The starting design is a 63-residue minibinder with three helices, set against a cytosolic protein from Staphylococcus, or possibly one domain of that protein. All structures and outcomes described here are computational predictions, and none has been measured.

Target sequence: MIIDKIETFILNIDHMTSRFARRKLLKLLHEMNLHATIQMEWLKHQHNYLLKIHLPKQALPYLISFLSFHHYRIYQIVPFQLLDAVKPLQQRPHEEHRFELMIDGLDDLFIKDKVIDILNGFQSERVIYSFAKDILKVTTTAEIMSALISTLATRNIDIYHANTAARSFHKMRIS

Starting binder sequence: MSVEEKIDILDEIVEEVAKHGGKAFEEFKDEHRELIEELEDDEDREVRTRARRARKYYELFER

A model of the two together, with the target as the first chain:
């Protein structure tokens, strides 16, 4: 039963500087045909376009999976209140960051083992990870993080938050 | 049906909905709804977890 309140989220999706790409994505999103009324708009932020979308939180993992199956790369998934935390990560795709992904059901050992198996598929990459409750903490590049999000979302792992960890502004890289 | 087969079916249902959106739901909503409801009460915990997940996805499209 989906009767939960509509909340506002920001998705930082790669290659959205083109108006054609933005129109194409909105047309695709209408094909989701969710029960809840979804409102979508583009927000220009720091020379980039962010998807501002209104939907119940429970629909977020589905949205992320749908986008990932259609080959959209996602760098951040945050509630609107955290708009200031959104960075133009696509401008420095090889820069390392500390990321935090919130995954539904991560306290379930079966789900956690599946996530670990996926992470092990990235072992030729610089990926440092740890777990805290429902949070997967990953130190890696934005490029690898977007690939990790896509792999998780298309392998039946429900993500509902993805962001860079809070850190002091005088640290630009994680060593 | 084995635990593994139950999980595979439940994961495939969600994957098709995620891949194709409401179109996939309309094609098999009645076919799989009873199975999902049955497996929510399965003896295996992982099967129950997967069935609840499939149910959540169905609820995104129900009116």
């Amino acid at each position: 039963m989906i009767i939960d309140k509509i909340e506002t989220f920001i998705l930082n999706i790669d290659h959205m500087t083109s108006r054609f790409a933005r129109r194409k994505l909105l047309k695709l999103l209408h094909e989701m045909n969710l029960h809840a009324t979804i409102q979508m708009e583009w927000l220009k932020h720091q020379h980039n376009y962010l998807l501002k979308i209104h939907l119940p939180k429970q629909a977020l993992p589905y949205l992320i999976s749908f986008l990932s199956f259609h080959h959209y790369r996602i760098y951040q998934i945050v509630p609107f209140q955290l708009l200031d935390a959104v960075k133009p990560l696509q401008q420095r795709p090889h820069e390392e960051h500390r990321f935090e992904l919130m995954i539904d059901g991560l306290d379930d050992l079966f789900i956690k083992d599946k996530v670990i198996d996926i992470l092990n598929g990235f072992q030729s990459e610089r990926v440092i990870y740890s777990f805290a409750k429902d949070i997967l903490k990953v130190t890696t590049t934005a490029e690898i993080m977007s690939a990790l999000i896509s792999t998780l979302a298309t392998r039946n792992i429900d993500i509902y938050h993805a962001n860079t960890a809070a850190r002091s502004f005088h640290k630009m890289r994680i060593s | 049906m084995s635990v593994e087969e139950k999980i595979d079916i439940l994961d495939e249902i969600v994957e098709e909905v995620a891949k194709h959106g409401g179109k996939a739901f309309e094609e098999f909503k009645d076919e799989h709804r009873e199975l999902i409801e049955e497996l929510e009460d399965d003896e295996d915990r992982e099967v129950r977890t997967r069935a609840r997940r499939a149910r959540k996805y169905y609820e995104l499209f129900e009116r």

Binder helices 1 and 3 form most of the interface. On helix 1, Glu15, Ala18 and Lys19 gather around target Phe69. Helix 3 begins near target Asp108 and Phe110, passes target Asn156 and Asp158, and ends with binder Tyr57, Leu60 and Phe61 against target Tyr62. Each step applies script-chosen changes to the incumbent, the best design so far, and is judged against it. Changed residues always belong to the binder.

Step 1 is D11R+E62S. Asp11 on helix 1 touches target Asn156 and makes a backbone hydrogen bond to it, while Glu62 in the tail makes one to target His35. The variant underperforms in silico. It has no reliable placement on the target, so its contacts cannot be read, and neither change can be singled out.

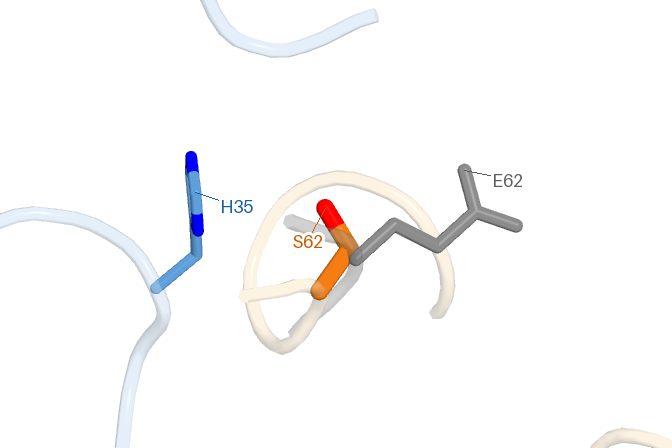
E62S beside target His35, with the old side chain gray, the new one orange and target residues blue, as in all close-ups. The close-ups each come from a single predicted structure, whose polar contacts are dashed; some don't hold up in repeat predictions, and the text doesn't count them.

Step 2, G21V+E62L, alters the same tail residue along with loop residue Gly21, which grazes target Glu31, Met32, Tyr62 and Phe66. The modelled interaction gets weaker, and the pose is uncertain. A branched valine may fit poorly in a turn made with glycine, although the tail change could also be responsible.

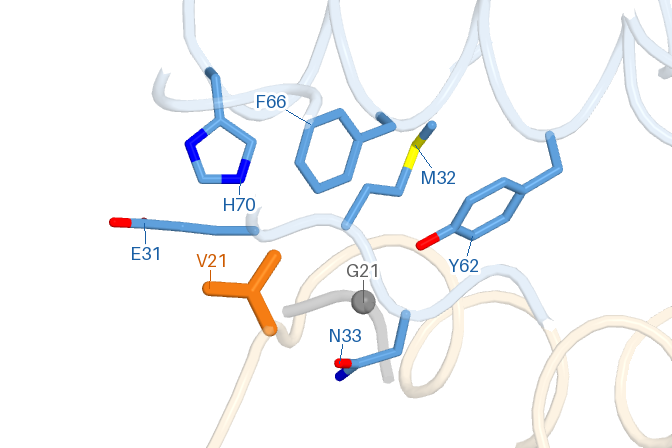
G21V among target Glu31, Met32, Tyr62 and Phe66.

In step 3, E15M+F61P replaces Glu15, which rests on target Phe69, and Phe61, which lies against target Asn33, Leu34 and Tyr62. The pair underperforms by a wide margin in silico, with no dependable pose. Proline removes the aromatic ring and a backbone hydrogen-bond donor, so it may disturb both the packing and the end of helix 3.

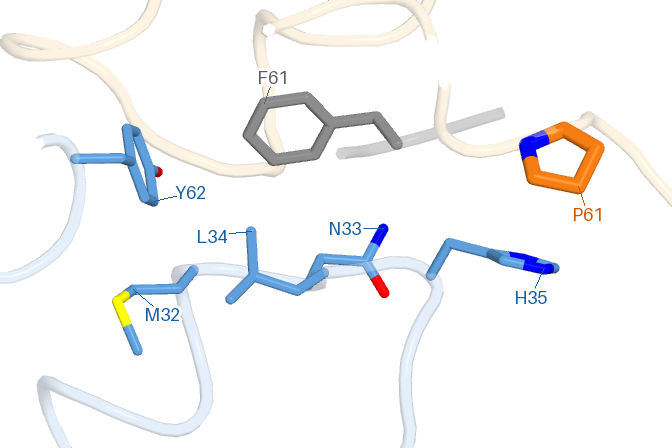
F61P beside target Asn33, Leu34 and Tyr62.

Step 4 applies V17Y+Y57M. Val17 on helix 1 only brushes target Tyr62, whereas Tyr57 sits against it and hydrogen-bonds to target Asp158. The result is a weaker modelled interaction. Tyr17 scarcely reaches target Phe66, and Met57 keeps the Tyr62 contact without the hydrogen bond. Binder Ala18 and Phe61 also part from target Tyr62, suggesting looser packing around that ring.

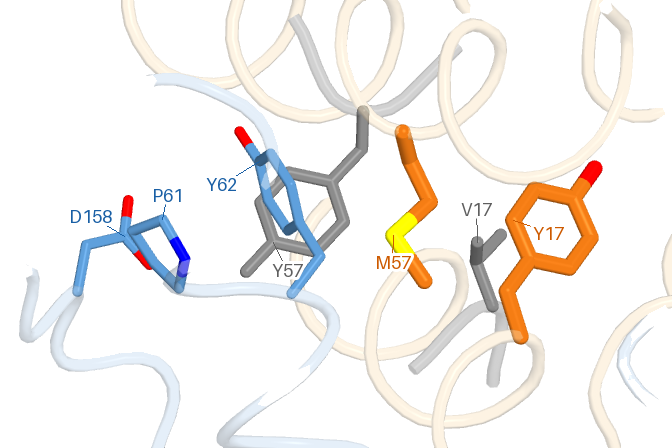
V17Y+Y57M with target Pro61, Tyr62 and Asp158.

Step 5 is G22E+E59D. Gly22 on helix 2 shares a main-chain hydrogen bond with target Met32, and Glu59 touches target Met1 and Ile2, bonding to the Met1 backbone. This design underperforms the incumbent in silico and cannot be placed with confidence. A side chain at position 22 might obstruct the close backbone approach, or the shorter aspartate might fall short of its partner.

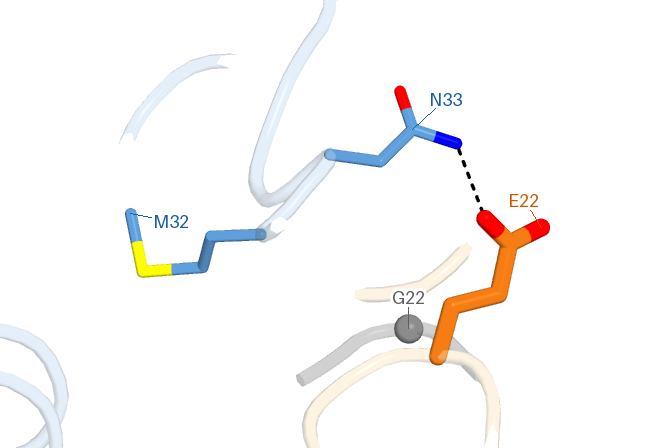
G22E next to target Met32 and Asn33.

Step 6, D11H+E62R, returns to the residues whose backbones bond to target Asn156 and His35, respectively. The modelled interaction weakens. No clear pose emerges to explain why, and because Glu62 has so far changed only in pairs, its own role is unresolved.

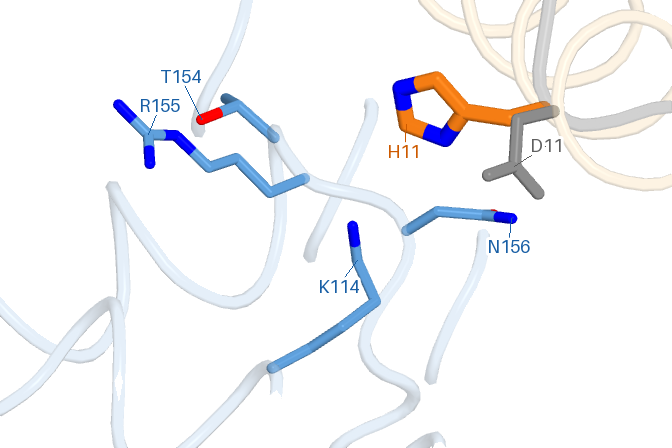
D11H near target Lys114, Arg155 and Asn156.

In step 7, K19L+F61N replaces Lys19, which leans on target Phe69, and the Phe61 ring beside target Leu34 and Tyr62. The variant underperforms heavily in silico, and its placement is unreliable. A small, polar asparagine is probably a poor match for the nonpolar surface that phenylalanine covers.

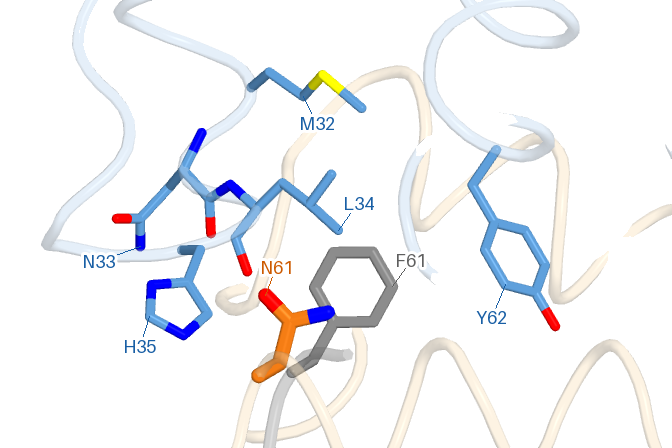
F61N with target Asn33, Leu34 and Tyr62.

Step 8, L60Y+F61E, changes that ring together with its neighbour Leu60, which nestles against target Leu34, Ala59 and Tyr62 and shares a main-chain hydrogen bond with target His35. The modelled interaction gets much weaker, leaving no trustworthy pose. Extra bulk at position 60 and a charge against nonpolar surface at position 61 are both plausible causes.

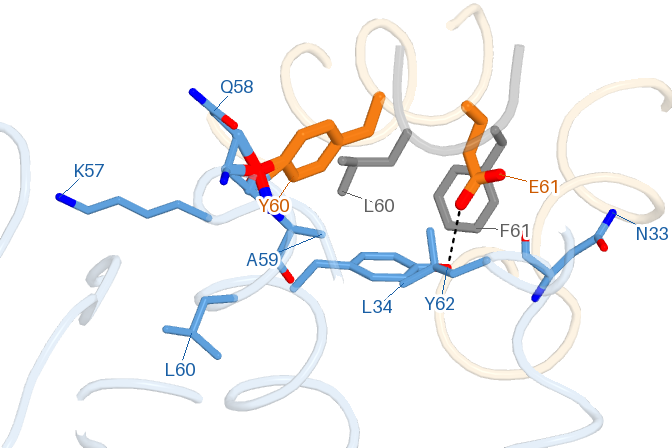
L60Y+F61E among target Asn33, Leu34, Ala59 and Tyr62.

Step 9 applies E59Q+F61G, at the contacts with target Met1 and Ile2 and with target Asn33, Leu34 and Tyr62. In silico, it underperforms by a large margin. The pose is again undetermined. Glycine offers no side chain for packing and tends to loosen helices, which may outweigh the milder glutamine substitution.

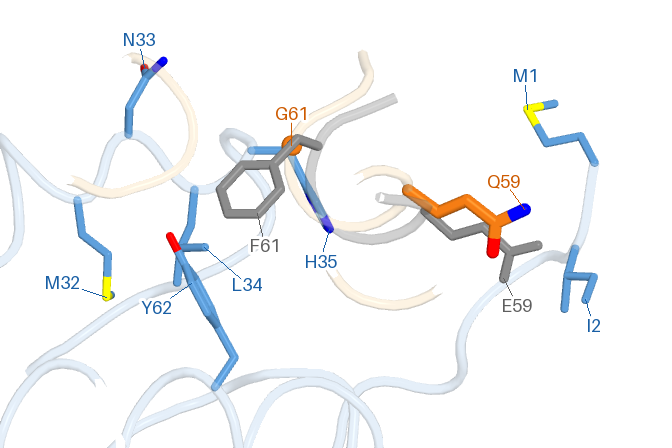
E59Q+F61G with target Met1, Ile2, Leu34 and Tyr62.

Step 10 makes the single change F61M, replacing the ring that meets target Asn33, Leu34 and Tyr62. The modelled interaction gets weaker, and no pose is well supported. Since methionine is also hydrophobic, the flat, rigid shape of phenylalanine probably matters here. The starting design remains the incumbent.

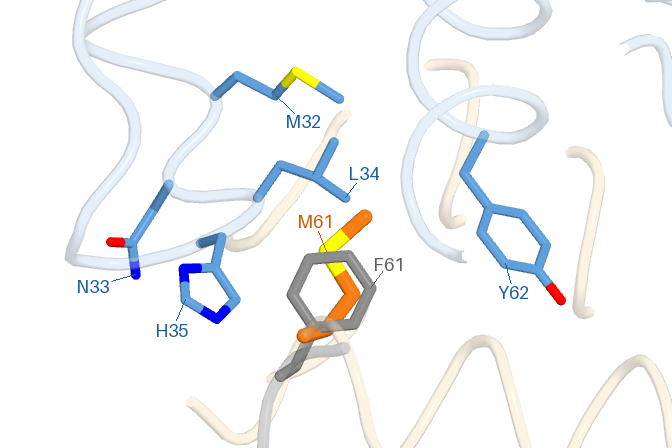
F61M facing target Asn33, Leu34 and Tyr62.

Step 11 is R45K+R63P. Arg45, early in helix 3, forms a salt bridge with target Asp108, and terminal Arg63 lies against target His35. The variant outperforms the starting design in silico and becomes the incumbent. Lys45 has no persistent target contact, while Pro63 still touches His35. The salt bridge thus appears dispensable, and proline may steady the tail, though the two effects are not separated.

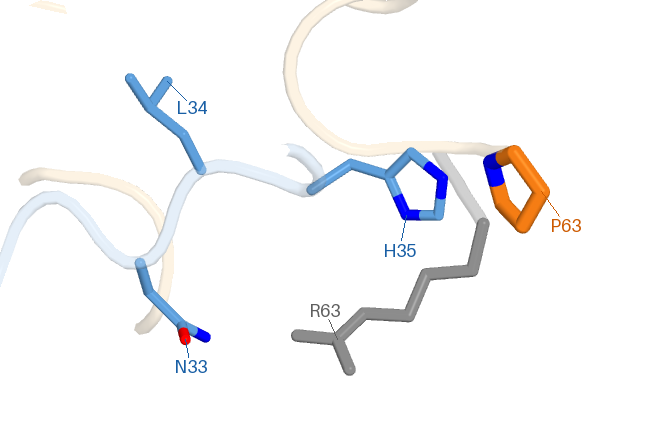
R63P beside target Asn33, Leu34 and His35.

Step 12, Y57F, removes the hydroxyl from Tyr57, which touches target Tyr62 and hydrogen-bonds to target Asp158. Relative to the new incumbent, the modelled interaction weakens. The binder shifts, bringing Phe57 against target Tyr62, Ser65, Phe66 and Phe69, while binder Lys19 leaves Phe69 and binder Arg53 no longer rests on Asp158. The hydroxyl may help set the binder's position, a role that wider ring contact does not replace.

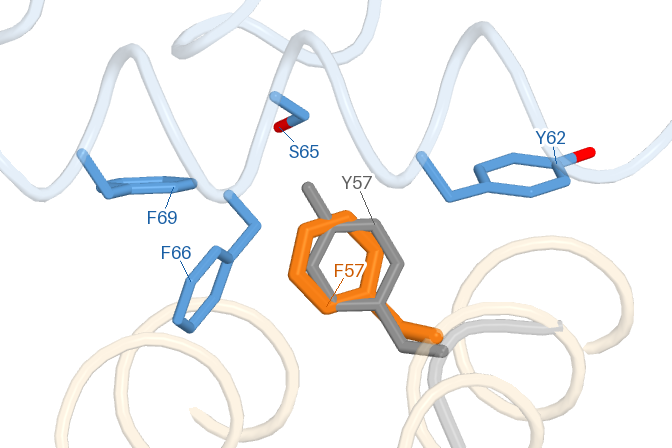
Y57F with target Tyr62, Ser65, Phe66 and Phe69.

Step 13 tests Y57H at the same site between target Tyr62 and Asp158. It underperforms in silico. His57 retains the Tyr62 contact but makes no bond to Asp158, probably because its polar atoms do not reach as far as the tyrosine hydroxyl.

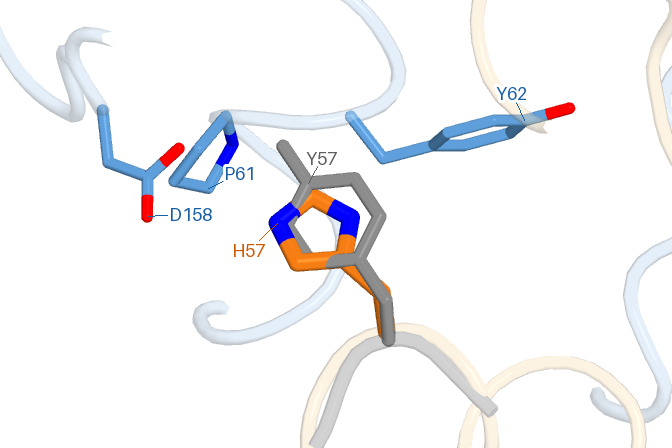
Y57H near target Pro61, Tyr62 and Asp158.

Step 14 applies T49F+R53Q on helix 3. Thr49 only skims target Asp108. Arg53 touches target Asn156 and Asp158, hydrogen-bonding to the backbone of the former and forming a salt bridge with the latter. The modelled interaction gets much stronger, and both changes are carried forward.

Phe49 now lies against target Phe110, Ile111, Lys114 and Asn156, while Gln53 keeps only the packing against Asn156. Binder Val17 and Lys19 gain backbone hydrogen bonds to target Tyr62 and His70, respectively, and binder Lys45 reaches Phe110, although binder Tyr57 loses its bond to Asp158. Covering a largely nonpolar patch with an aromatic ring is a likely source of the gain, but neither change is tested alone.

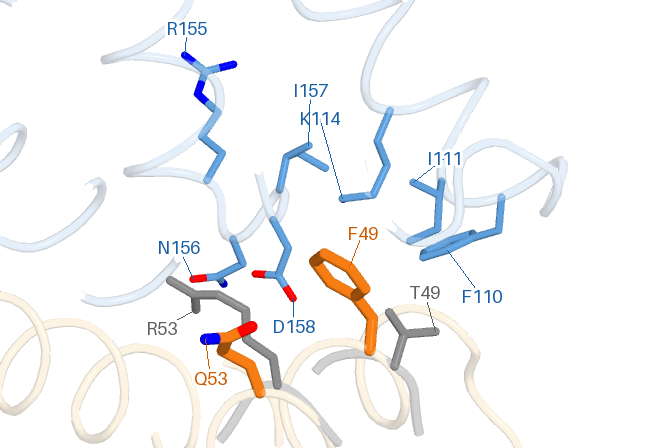
T49F+R53Q among target Phe110, Ile111, Lys114, Asn156 and Asp158.

Step 15 is E62N, at a tail residue that now makes only glancing contact with target Met1 and His35. The variant underperforms sharply in silico. Asn62 has no lasting partner, and the pose moves, pulling binder Glu15 and Lys19 off target Phe69. The local contacts do not explain so large an effect.

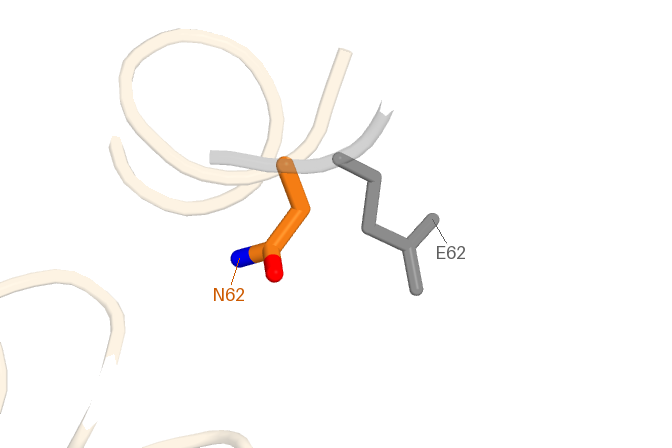
E62N, with no target residue close enough to be drawn.

Step 16, Y58F, alters a helix 3 residue that has no consistent contact with the target. It outperforms the incumbent in silico and is retained. Phe58 also stays off the target, but elsewhere binder Gln53 hydrogen-bonds to target Asp158, binder Tyr57 bonds to target Ser65, and binder Leu60 settles against target Leu34. The benefit is presumably indirect, perhaps through the seating of helix 3.

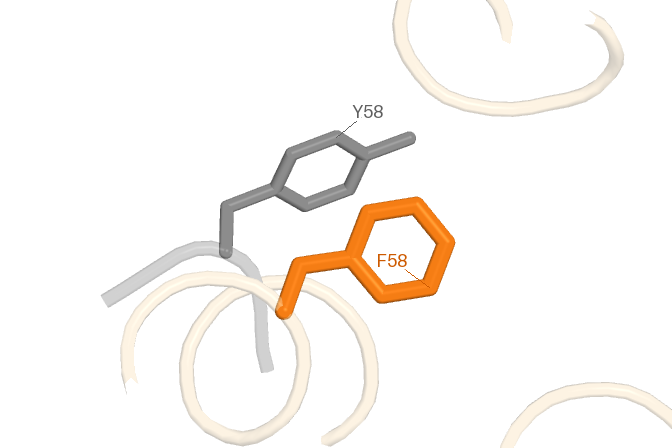
Y58F, with no target residue within drawing range.

Step 17 tests L60Y alone, replacing the leucine held among target Leu34, Ala59 and Tyr62. The modelled interaction becomes far weaker. Tyr60 keeps those neighbours and the main-chain bond to target His35, yet binder Val17 and Gln53 lose their hydrogen bonds to target Tyr62 and Asp158. Despite some new contacts nearby, the larger, more polar ring seems to fit at the expense of the wider interface.

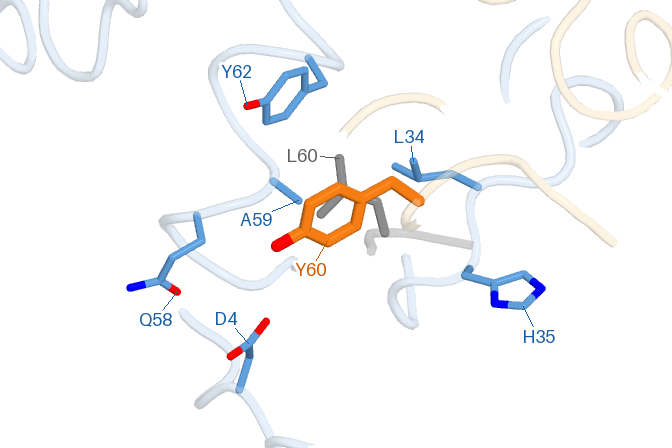
L60Y among target Leu34, His35, Ala59 and Tyr62.

Step 18 is K45E+Y57F. Lys45 rests on target Phe110, and Tyr57 touches target Tyr62 while bonding to target Ser65. The pair underperforms markedly in silico. Glu45 still meets Phe110 but brings a negative charge close to target Asp108, and Phe57 touches target Tyr62 and Phe66 without the hydrogen bond. The pose shifts, as it does with Y57F alone, so charge repulsion and the missing hydroxyl may both contribute.

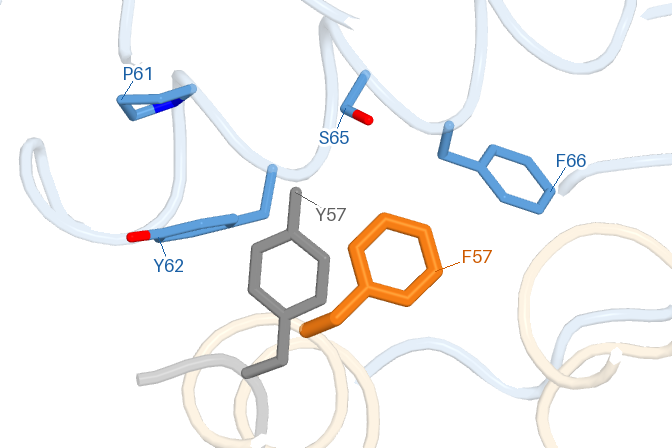
Y57F beside target Pro61, Tyr62, Ser65 and Phe66.

Step 19 applies E46S+F61Y. Glu46 on helix 3 touches target Phe110 and forms a salt bridge with target Lys114, while Phe61 sits against target Asn33, Leu34 and Tyr62. A much weaker modelled interaction results. Ser46 trades the salt bridge for a hydrogen bond to target Asp108, and Tyr61 bonds to Tyr62 but leaves Leu34. Binder Gly22 also loses its main-chain bond to target Met32. The new contacts, including a salt bridge from binder Asp11 to Lys114, apparently do not make up for these losses.

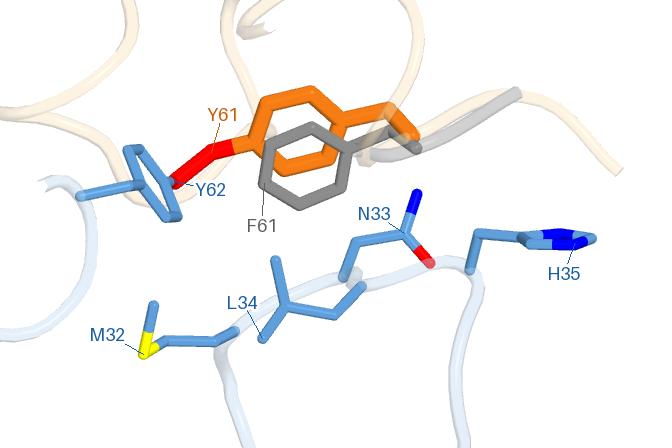
F61Y with target Met32, Asn33, Leu34 and Tyr62.

The best design overall is the incumbent from step 16, carrying R45K+T49F+R53Q+Y58F+R63P. It far outperforms the starting design in silico, and its interface is predicted with confidence.

Final binder sequence: MSVEEKIDILDEIVEEVAKHGGKAFEEFKDEHRELIEELEDDEDKEVRFRARQARKYFELFEP

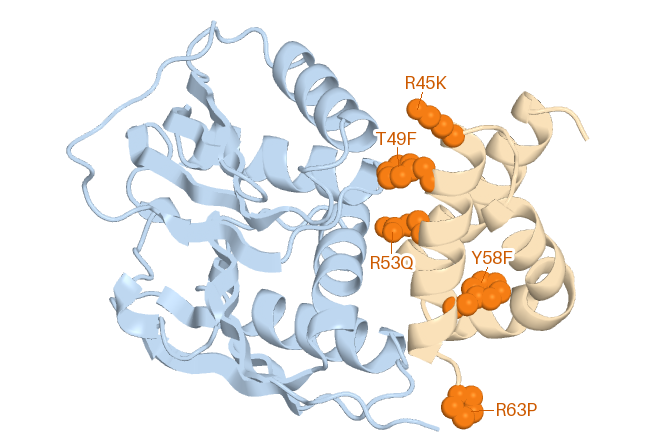
The whole final complex, with the target pale blue, the binder pale orange and side chains that differ from the start shown as orange spheres.

The predictions favor a binder whose helix 3 covers nonpolar target surface at both ends. At target Leu34, Ala59 and Tyr62, they favor leucine at binder position 60 and phenylalanine at 61. At target Phe110 and Ile111, they favor phenylalanine at 49, introduced together with glutamine at 53, which meets target Asn156 and Asp158. Between these sites, position 57 does best as tyrosine, offering a ring for target Tyr62 and a hydroxyl for a polar partner. The favored design also keeps helix 1 against target Phe69, Gly22 against the backbone of target Met32 and Glu46 paired with target Lys114. It includes Lys45 and Pro63, which help as a pair, and Phe58, which helps without steady contact.

The predictions disfavor tyrosine at 60, asparagine at 62 and every tested replacement of Tyr57 or Phe61, even conservative ones. With less certainty, because the evidence comes from paired changes, they also argue against adding side chains at Gly21 or Gly22 and against placing an acidic residue at 45, close to target Asp108.